Antibody Fv variants against a Bacteroidota secretion system C-terminal sorting domain-containing protein

Target, the secretion system C-terminal sorting domain-containing protein (possibly one domain of it): MKQAIILSFLTLLLYVNVQAQDATNAVKVFPNPATNVVNIIGLLNTSTAQITIRDINGNQVLHHQWRIKNNALNIPISNLKKGIYLISIRSDLQTIQRKFYKQ

Starting Fv, numbered sequentially along each chain (H: heavy, L: light; target residues have no prefix): VH: QVQLVQSGAEVKKPGASVKVSCKASGYTFTERNIHWVRQAPGQGLEWMGRIIPEDGETKYAPRLQDRVTMTRDTSTSTVYMELSSLRSEDTAVYYCASMLPPDDYWGQGTTVTVSS VL: DVVMTQSPLSLPVTLGQPASISCKSSQSLQQSNGNSVLNWFQQRPGQSPRRLIYQVSNRSPGVPDRFSGSGSGTDFTLKISRVEAEDVGVYYCLQASDLTSLFGQGTRLEIK

Here is the predicted structure of the unmutated complex.
Amino acid sequence: MKQAIILSFLTLLLYVNVQAQDATNAVKVFPNPATNVVNIIGLLNTSTAQITIRDINGNQVLHHQWRIKNNALNIPISNLKKGIYLISIRSDLQTIQRKFYKQ
Amino acid sequence: QVQLVQSGAEVKKPGASVKVSCKASGYTFTERNIHWVRQAPGQGLEWMGRIIPEDGETKYAPRLQDRVTMTRDTSTSTVYMELSSLRSEDTAVYYCASMLPPDDYWGQGTTVTVSS
Amino acid sequence: DVVMTQSPLSLPVTLGQPASISCKSSQSLQQSNGNSVLNWFQQRPGQSPRRLIYQVSNRSPGVPDRFSGSGSGTDFTLKISRVEAEDVGVYYCLQASDLTSLFGQGTRLEIK
């Protein structure tokens, strides 16, 4: 049930973002706005990646070292305050930065 | 300031082994992977493998897999590369590199000479 | 086995003129290598390599905008819009993945 809803949102978000022309345009963050979870897809798999979330003041509110599997991450954000955040994902293969809104 | 400092030059005979060290400083050792790249005189770069310092997991170039071993010591922030059964074609400068694109840091290189 | 082939291997260029370096993979980087990514490195005489381009087309910090990367699938290109004397050196493509990495043979850029 929840995976089908997430897949439906993914399909819709990919359709809306079809205009993106960059080689990194496959990396998407959803839902946006997000409430409990932010999902990132299109990532390169790696044994270790550094994941950082910062608020608008530059304060680091999350920092974890994770394995990326299935080209994706699912990050719980229920404890974050409402606002704009920057997520950075770095590995020896890839550097990605994206923003999202927490509702 | 990030530094990678490698052990000194080595001269070896065919059939011997060499172990090159690479000491990292200026960053959290377990946050970045260490790669080894060599360059024979007048030749291009050859990727040898990488090690994940946090758990010691390694991946090696298939051409070298039978002869290369990479290890680390987290207490000294040091990575080691050992190449066994040396041949004259292993004569090269050996580099360690701490890679987190676009931020890369390279050691100064270690010359290994294999001569009969 | 995957092979990364660069052309040309030697590239004499007149100062101020453009230069173009090709890198071809024997297999698509998107198909067989688990999300492989293409990079370009520069090695100036007597120096360690320096990453110029990561993720096909992104310039590393401090790299002049006269350098650009492009490509997809099996075919990738590094372009220098106006070659300067400091650009002398050897240029390498690197295909990287979590499983393995492979350098091209290198392209020696010289001022003629």

All structures and effects described here were computed by comparing predicted complexes, and none was measured.

The first variant changed L:alanine 96 to glycine and L:serine 97 to proline, and was disfavored by the calculation relative to the starting design, which served as the baseline. Both CDR-L3 residues had only grazed Leu93, and the variant could not be placed reliably on the target. Glycine loosens a backbone and proline constrains it, so the pair may have reshaped the loop.

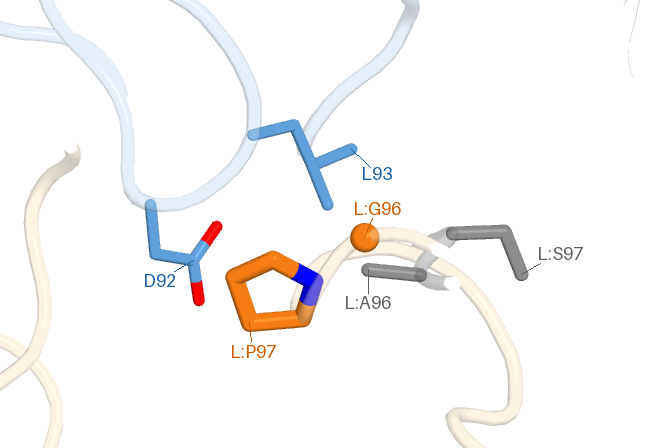
L:serine 97 to proline and L:alanine 96 to glycine, overlaid on the baseline pose near Asp92 and Leu93, with old side chains gray, new ones orange and target residues blue. In every panel, a dashed line is a polar contact in that particular model; a bond that most other predictions lack is treated as absent in the text.

Changing H:arginine 50 to glutamate and L:aspartate 98 to threonine was predicted to be very damaging. H:Arg50 in CDR-H2 had brushed Ser47, while L:Asp98 in CDR-L3 had rested against Thr46 and hydrogen-bonded to the side chain and backbone of Ser47. No dependable pose remained. Either the charge reversal or the loss of the carboxylate could have upset the fit around this target loop.

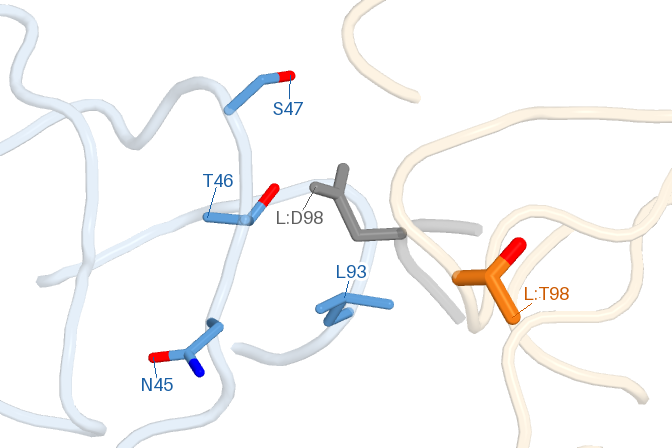
L:aspartate 98 to threonine, with Asn45, Thr46, Ser47 and Leu93.

The pairing of H:proline 102 to lysine with L:asparagine 58 to histidine was strongly disfavored. H:Pro102 in CDR-H3 had lain at the fringe of Arg90 and Thr95, and L:Asn58 in CDR-L2 had no consistent target contact. The variant's placement was uncertain. Lysine may have freed a loop that proline held in shape, while bringing positive charge near Arg90.

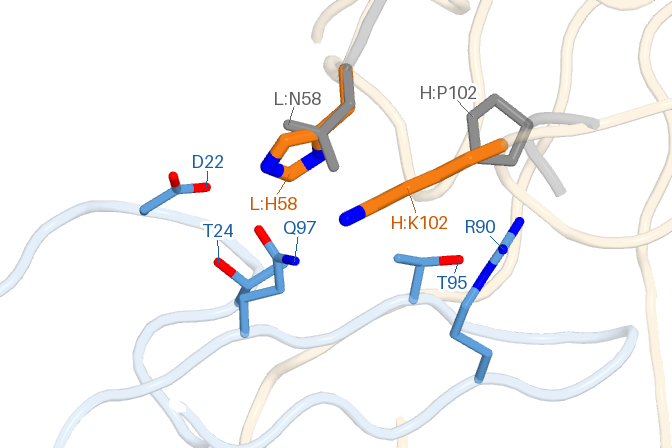
H:proline 102 to lysine and L:asparagine 58 to histidine, overlaid on the baseline pose near Asp22, Thr24, Arg90, Thr95 and Gln97.

H:aspartate 103 to asparagine, together with L:aspartate 98 to threonine, was predicted to be harmful. H:Asp103 in CDR-H3 had formed a salt bridge with Arg90, which a neutral amide cannot do, and L:Asp98 had held Ser47. The model settled on no clear pose, and the cost could not be divided between the two lost acids.

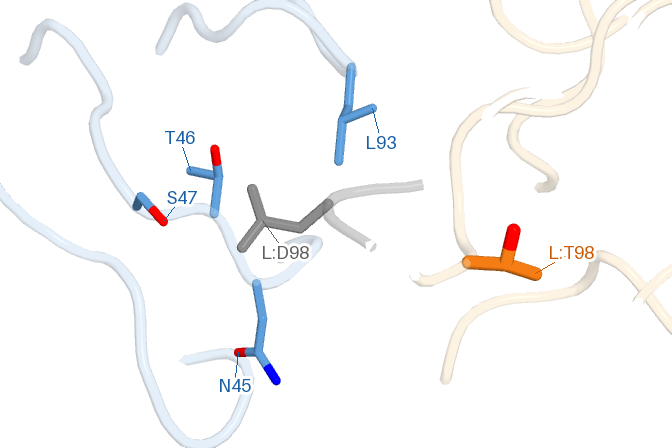
L:aspartate 98 to threonine, overlaid on the baseline pose near Asn45, Thr46, Ser47 and Leu93.

A variant with H:isoleucine 52 to proline and L:aspartate 98 to glutamate was predicted to be highly damaging. H:Ile52 in CDR-H2 had leaned on Ser47, so both edits affected partners of that serine, and the resulting pose was unreliable. Glutamate kept the charge but may have reached too far, while proline could have distorted CDR-H2.

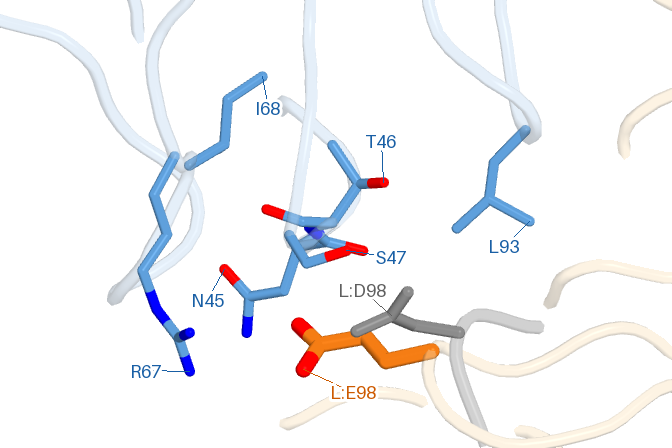
L:aspartate 98 to glutamate, with Asn45, Thr46, Ser47, Arg67, Ile68 and Leu93.

The calculation heavily disfavored H:glutamate 57 to tryptophan combined with L:glutamine 55 to leucine. H:Glu57 in CDR-H2 had made a salt bridge with Arg67 and a hydrogen bond to Ser47. L:Gln55 in CDR-L2 had sat against Gln94 and hydrogen-bonded to the Thr95 backbone. No trustworthy pose emerged, plausibly because the hydrophobic replacements could not reproduce these polar interactions.

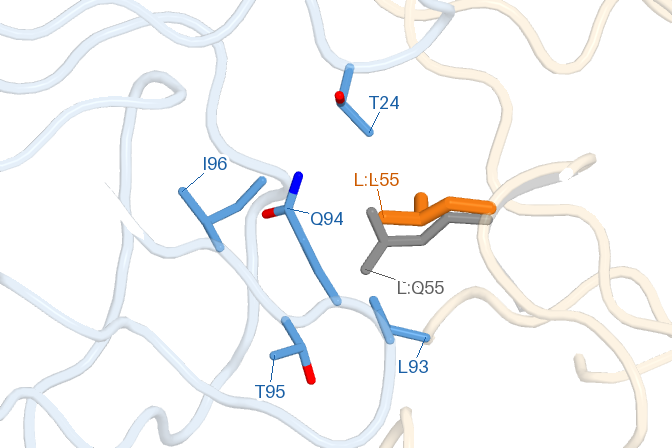
L:glutamine 55 to leucine, overlaid on the baseline pose near Thr24, Leu93, Gln94, Thr95 and Ile96.

Changing H:isoleucine 52 to threonine and H:methionine 99 to leucine was predicted to be highly advantageous, and this variant became the baseline. Where isoleucine had only pressed against Ser47, H:Thr52 hydrogen-bonded to it and fitted against both Ser47 and Thr48. Threonine keeps the branched shape of isoleucine but carries a hydroxyl, which seems to suit this small, polar loop. H:Leu99 in CDR-H3, like the methionine, just grazed Asp92. Hydrogen bonds also appeared from H:Asn33 to Ser47, from the H:Pro101 backbone to Arg90, and from L:Asn35 to Asn71. The contacts pointed toward the threonine, although neither edit was tested alone.

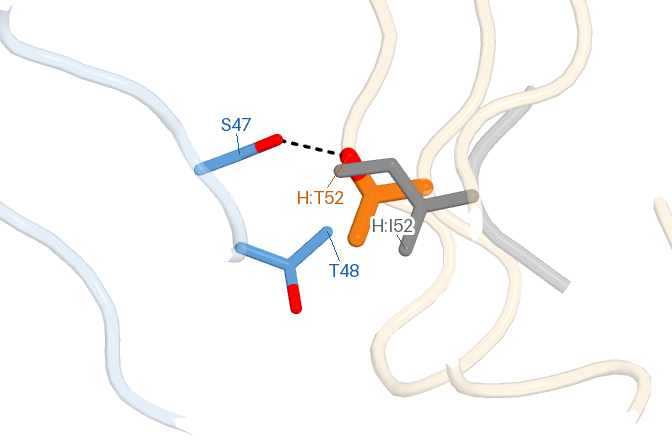
H:isoleucine 52 to threonine, with Ser47 and Thr48.

On this baseline, H:glutamate 31 to aspartate with L:alanine 96 to serine was predicted to be very harmful. The shorter H:Asp31 in CDR-H1 kept the backbone hydrogen bond to Gln50 but no longer lay against that residue. L:Ser96 skimmed Leu93 as alanine had. The lost packing may have mattered, but such modest contact changes did not fully explain so large an effect.

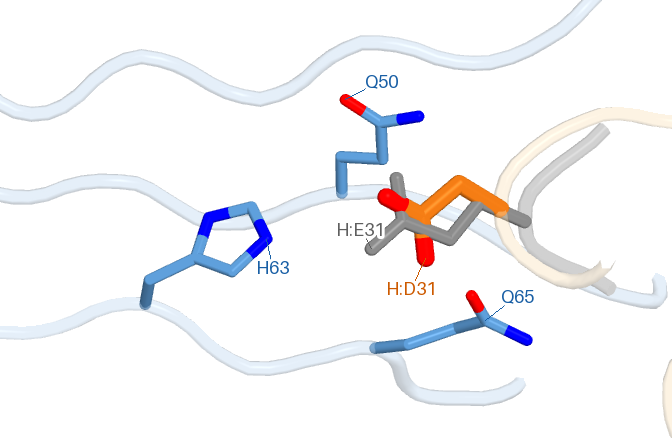
H:glutamate 31 to aspartate, with Gln50, His63 and Gln65.

H:threonine 52 to tyrosine and L:aspartate 98 to serine were together strongly disfavored. The Fv adopted a different pose, with H:Tyr52 against Asn45 and Lys69 instead of Ser47 and Thr48, and L:Ser98 against Asn70 instead of Asn45 and Thr46. The aromatic ring may have been too large for the space beside Ser47, and serine may have been a poor substitute for the acid.

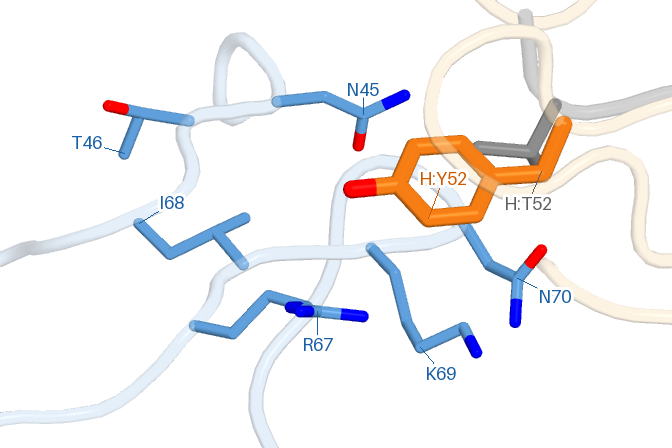
H:threonine 52 to tyrosine, with the baseline overlaid on the variant's pose, near Asn45, Thr46, Arg67, Ile68, Lys69 and Asn70.

Combining H:proline 102 to lysine with L:alanine 96 to proline was predicted to be severely damaging. The original residues had made only glancing contact, H:Pro102 with Arg90 and Thr95 and L:Ala96 with Leu93, yet the variant had no well-defined pose. As with the earlier lysine at H:102, altered loop shape or repulsion from Arg90 was possible, and the new proline could have strained CDR-L3.

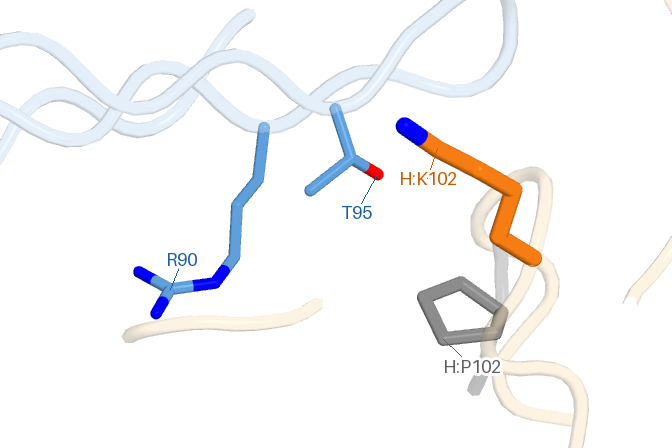
H:proline 102 to lysine, with Arg90 and Thr95.

The variant carrying H:glutamate 31 to threonine and H:threonine 52 to histidine was predicted to be markedly harmful. H:Thr31 lost its hold on Gln50 and met Gln65 instead. H:His52 still rested on Ser47 and Thr48 but lacked the hydrogen bond. The H:Thr30 backbone and H:Glu54 also lost hydrogen bonds to Gln65, as did L:Asn35 to Asn71. Packing alone appeared insufficient to preserve the surrounding polar network.

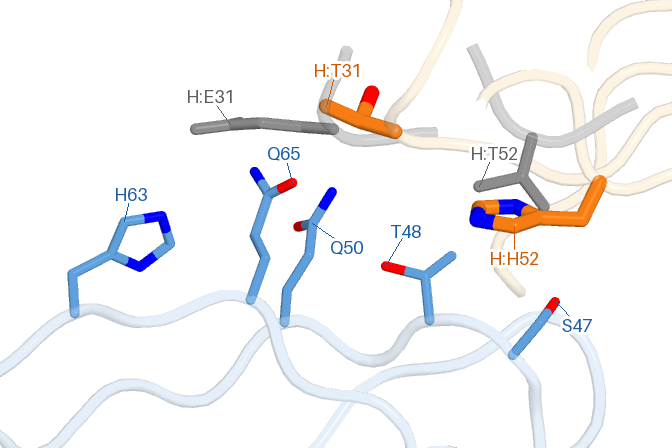
H:glutamate 31 to threonine and H:threonine 52 to histidine, with Ser47, Thr48, Gln50, His63 and Gln65.

H:leucine 100 to methionine, along with L:asparagine 33 to lysine, was favored by the calculation, and both edits entered the baseline. Like leucine, H:Met100 in CDR-H3 lay against Arg90 and Ser91 and made a backbone hydrogen bond to Arg90. Neither residue at L:33 in CDR-L1 touched the target consistently. Flexible methionine may have fitted the strand surface more closely, but the unchanged contacts left the gain unexplained.

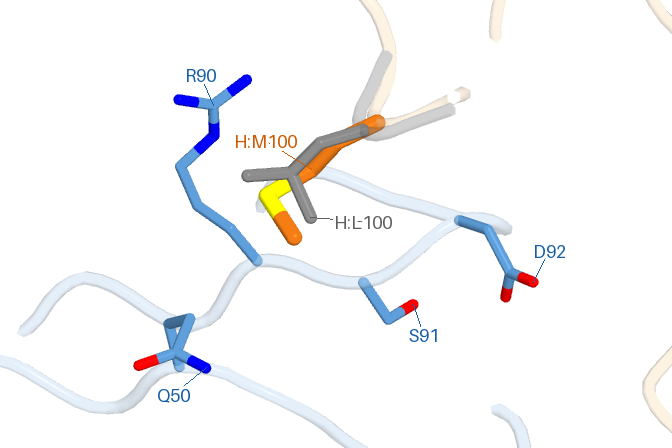
H:leucine 100 to methionine, with Gln50, Arg90, Ser91 and Asp92.

The calculation sharply disfavored H:methionine 100 to glutamate paired with L:alanine 96 to tryptophan. Methionine had covered Arg90 and Ser91, alanine had scarcely reached Leu93, and the variant could not be positioned with any certainty. Despite the nearby arginine, an acid may have been unsuitable for a packing position close to Asp92, and tryptophan may have crowded Leu93.

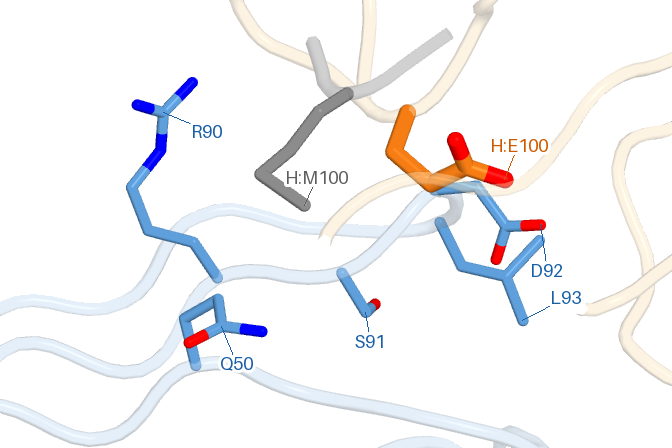
H:methionine 100 to glutamate, overlaid on the baseline pose near Gln50, Arg90, Ser91, Asp92 and Leu93.

Changing H:threonine 30 to serine and H:proline 102 to asparagine was predicted to be damaging. H:Ser30 in CDR-H1 preserved the backbone hydrogen bond to Gln65, while H:Asn102 grazed Thr95 but no longer Arg90. The backbones of H:Met100 and H:Pro101 lost their hydrogen bonds to Arg90, H:Pro101 came against Leu93 and Gln94, and H:Arg32 sat close to the like-charged Arg90. This suggested that the proline had helped align CDR-H3.

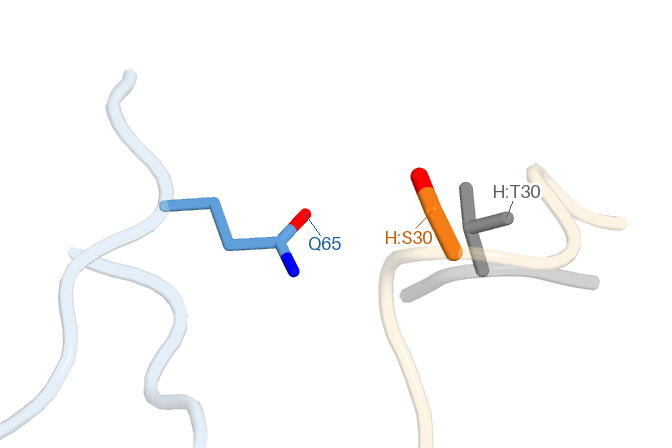
H:threonine 30 to serine, with Gln65.

H:leucine 99 to threonine with H:aspartate 103 to asparagine was predicted to be harmful. H:Thr99 remained at the edge of Asp92, and H:Asn103 made a hydrogen bond to Arg90 in place of the salt bridge. H:Met100 gained contact with Gln50, evidently without compensating. Both variants containing H:Asn103 were disfavored, consistent with a need for the charge, though each carried another edit.

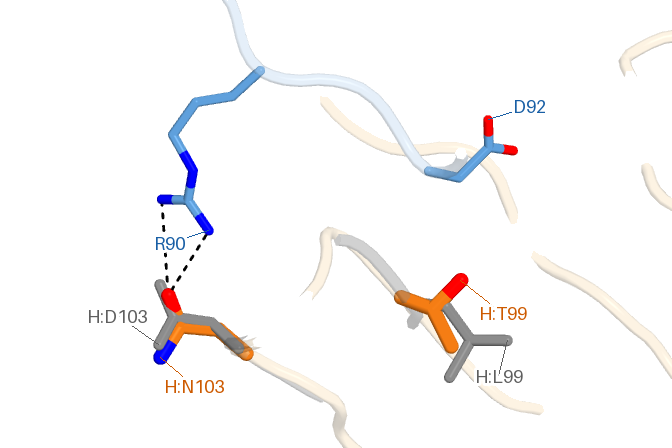
H:aspartate 103 to asparagine and H:leucine 99 to threonine, with Arg90 and Asp92.

The best design carried H:isoleucine 52 to threonine, H:methionine 99 to leucine, H:leucine 100 to methionine and L:asparagine 33 to lysine. It was strongly favored over the start, and its interface was modelled with confidence.

Final Fv: VH: QVQLVQSGAEVKKPGASVKVSCKASGYTFTERNIHWVRQAPGQGLEWMGRITPEDGETKYAPRLQDRVTMTRDTSTSTVYMELSSLRSEDTAVYYCASLMPPDDYWGQGTTVTVSS VL: DVVMTQSPLSLPVTLGQPASISCKSSQSLQQSKGNSVLNWFQQRPGQSPRRLIYQVSNRSPGVPDRFSGSGSGTDFTLKISRVEAEDVGVYYCLQASDLTSLFGQGTRLEIK

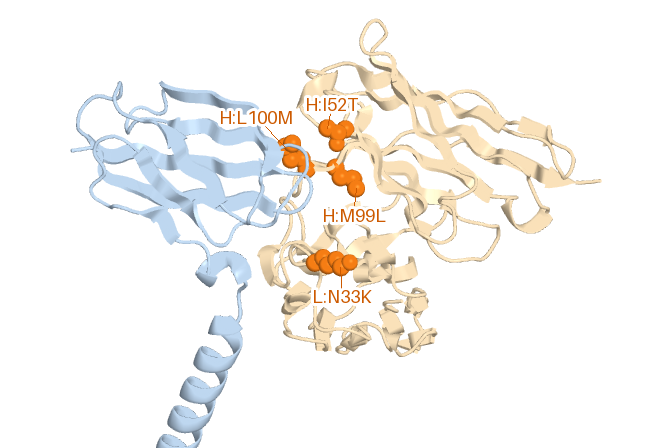
The whole final complex, with the target pale blue, the binder pale orange and side chains that differ from the start as orange spheres.

The predictions favored compact polar partners for the target loop around Ser47: a small hydroxyl-bearing residue at H:52, asparagine at H:33 and aspartate at L:98. At the target's arginines they favored acids, with H:Asp55 and H:Glu57 facing Arg67 and H:Asp103 facing Arg90. The segment from Arg90 to Thr95 was best served by a flexible hydrophobic side chain at H:100, prolines at H:101 and H:102, hydrogen bonds from H:Asn33 and H:His35 to Asp92, and the L:Gln55 amide at the Thr95 backbone. H:Glu31 covered Gln50, H:Glu54 and the H:Thr30 backbone held Gln65, and L:Asn35 and L:Val37 lay against Leu44, with the valine also meeting Leu93.

The calculations argued against rings at H:52, shorter side chains at H:31, charge at H:100, hydrophobic replacements for polar contacts and removal of the interface acids. They also disfavored every variant that replaced L:Ala96 or H:Pro102, although both residues made little direct contact. Because all edits came in pairs, these preferences for single positions remained inferences.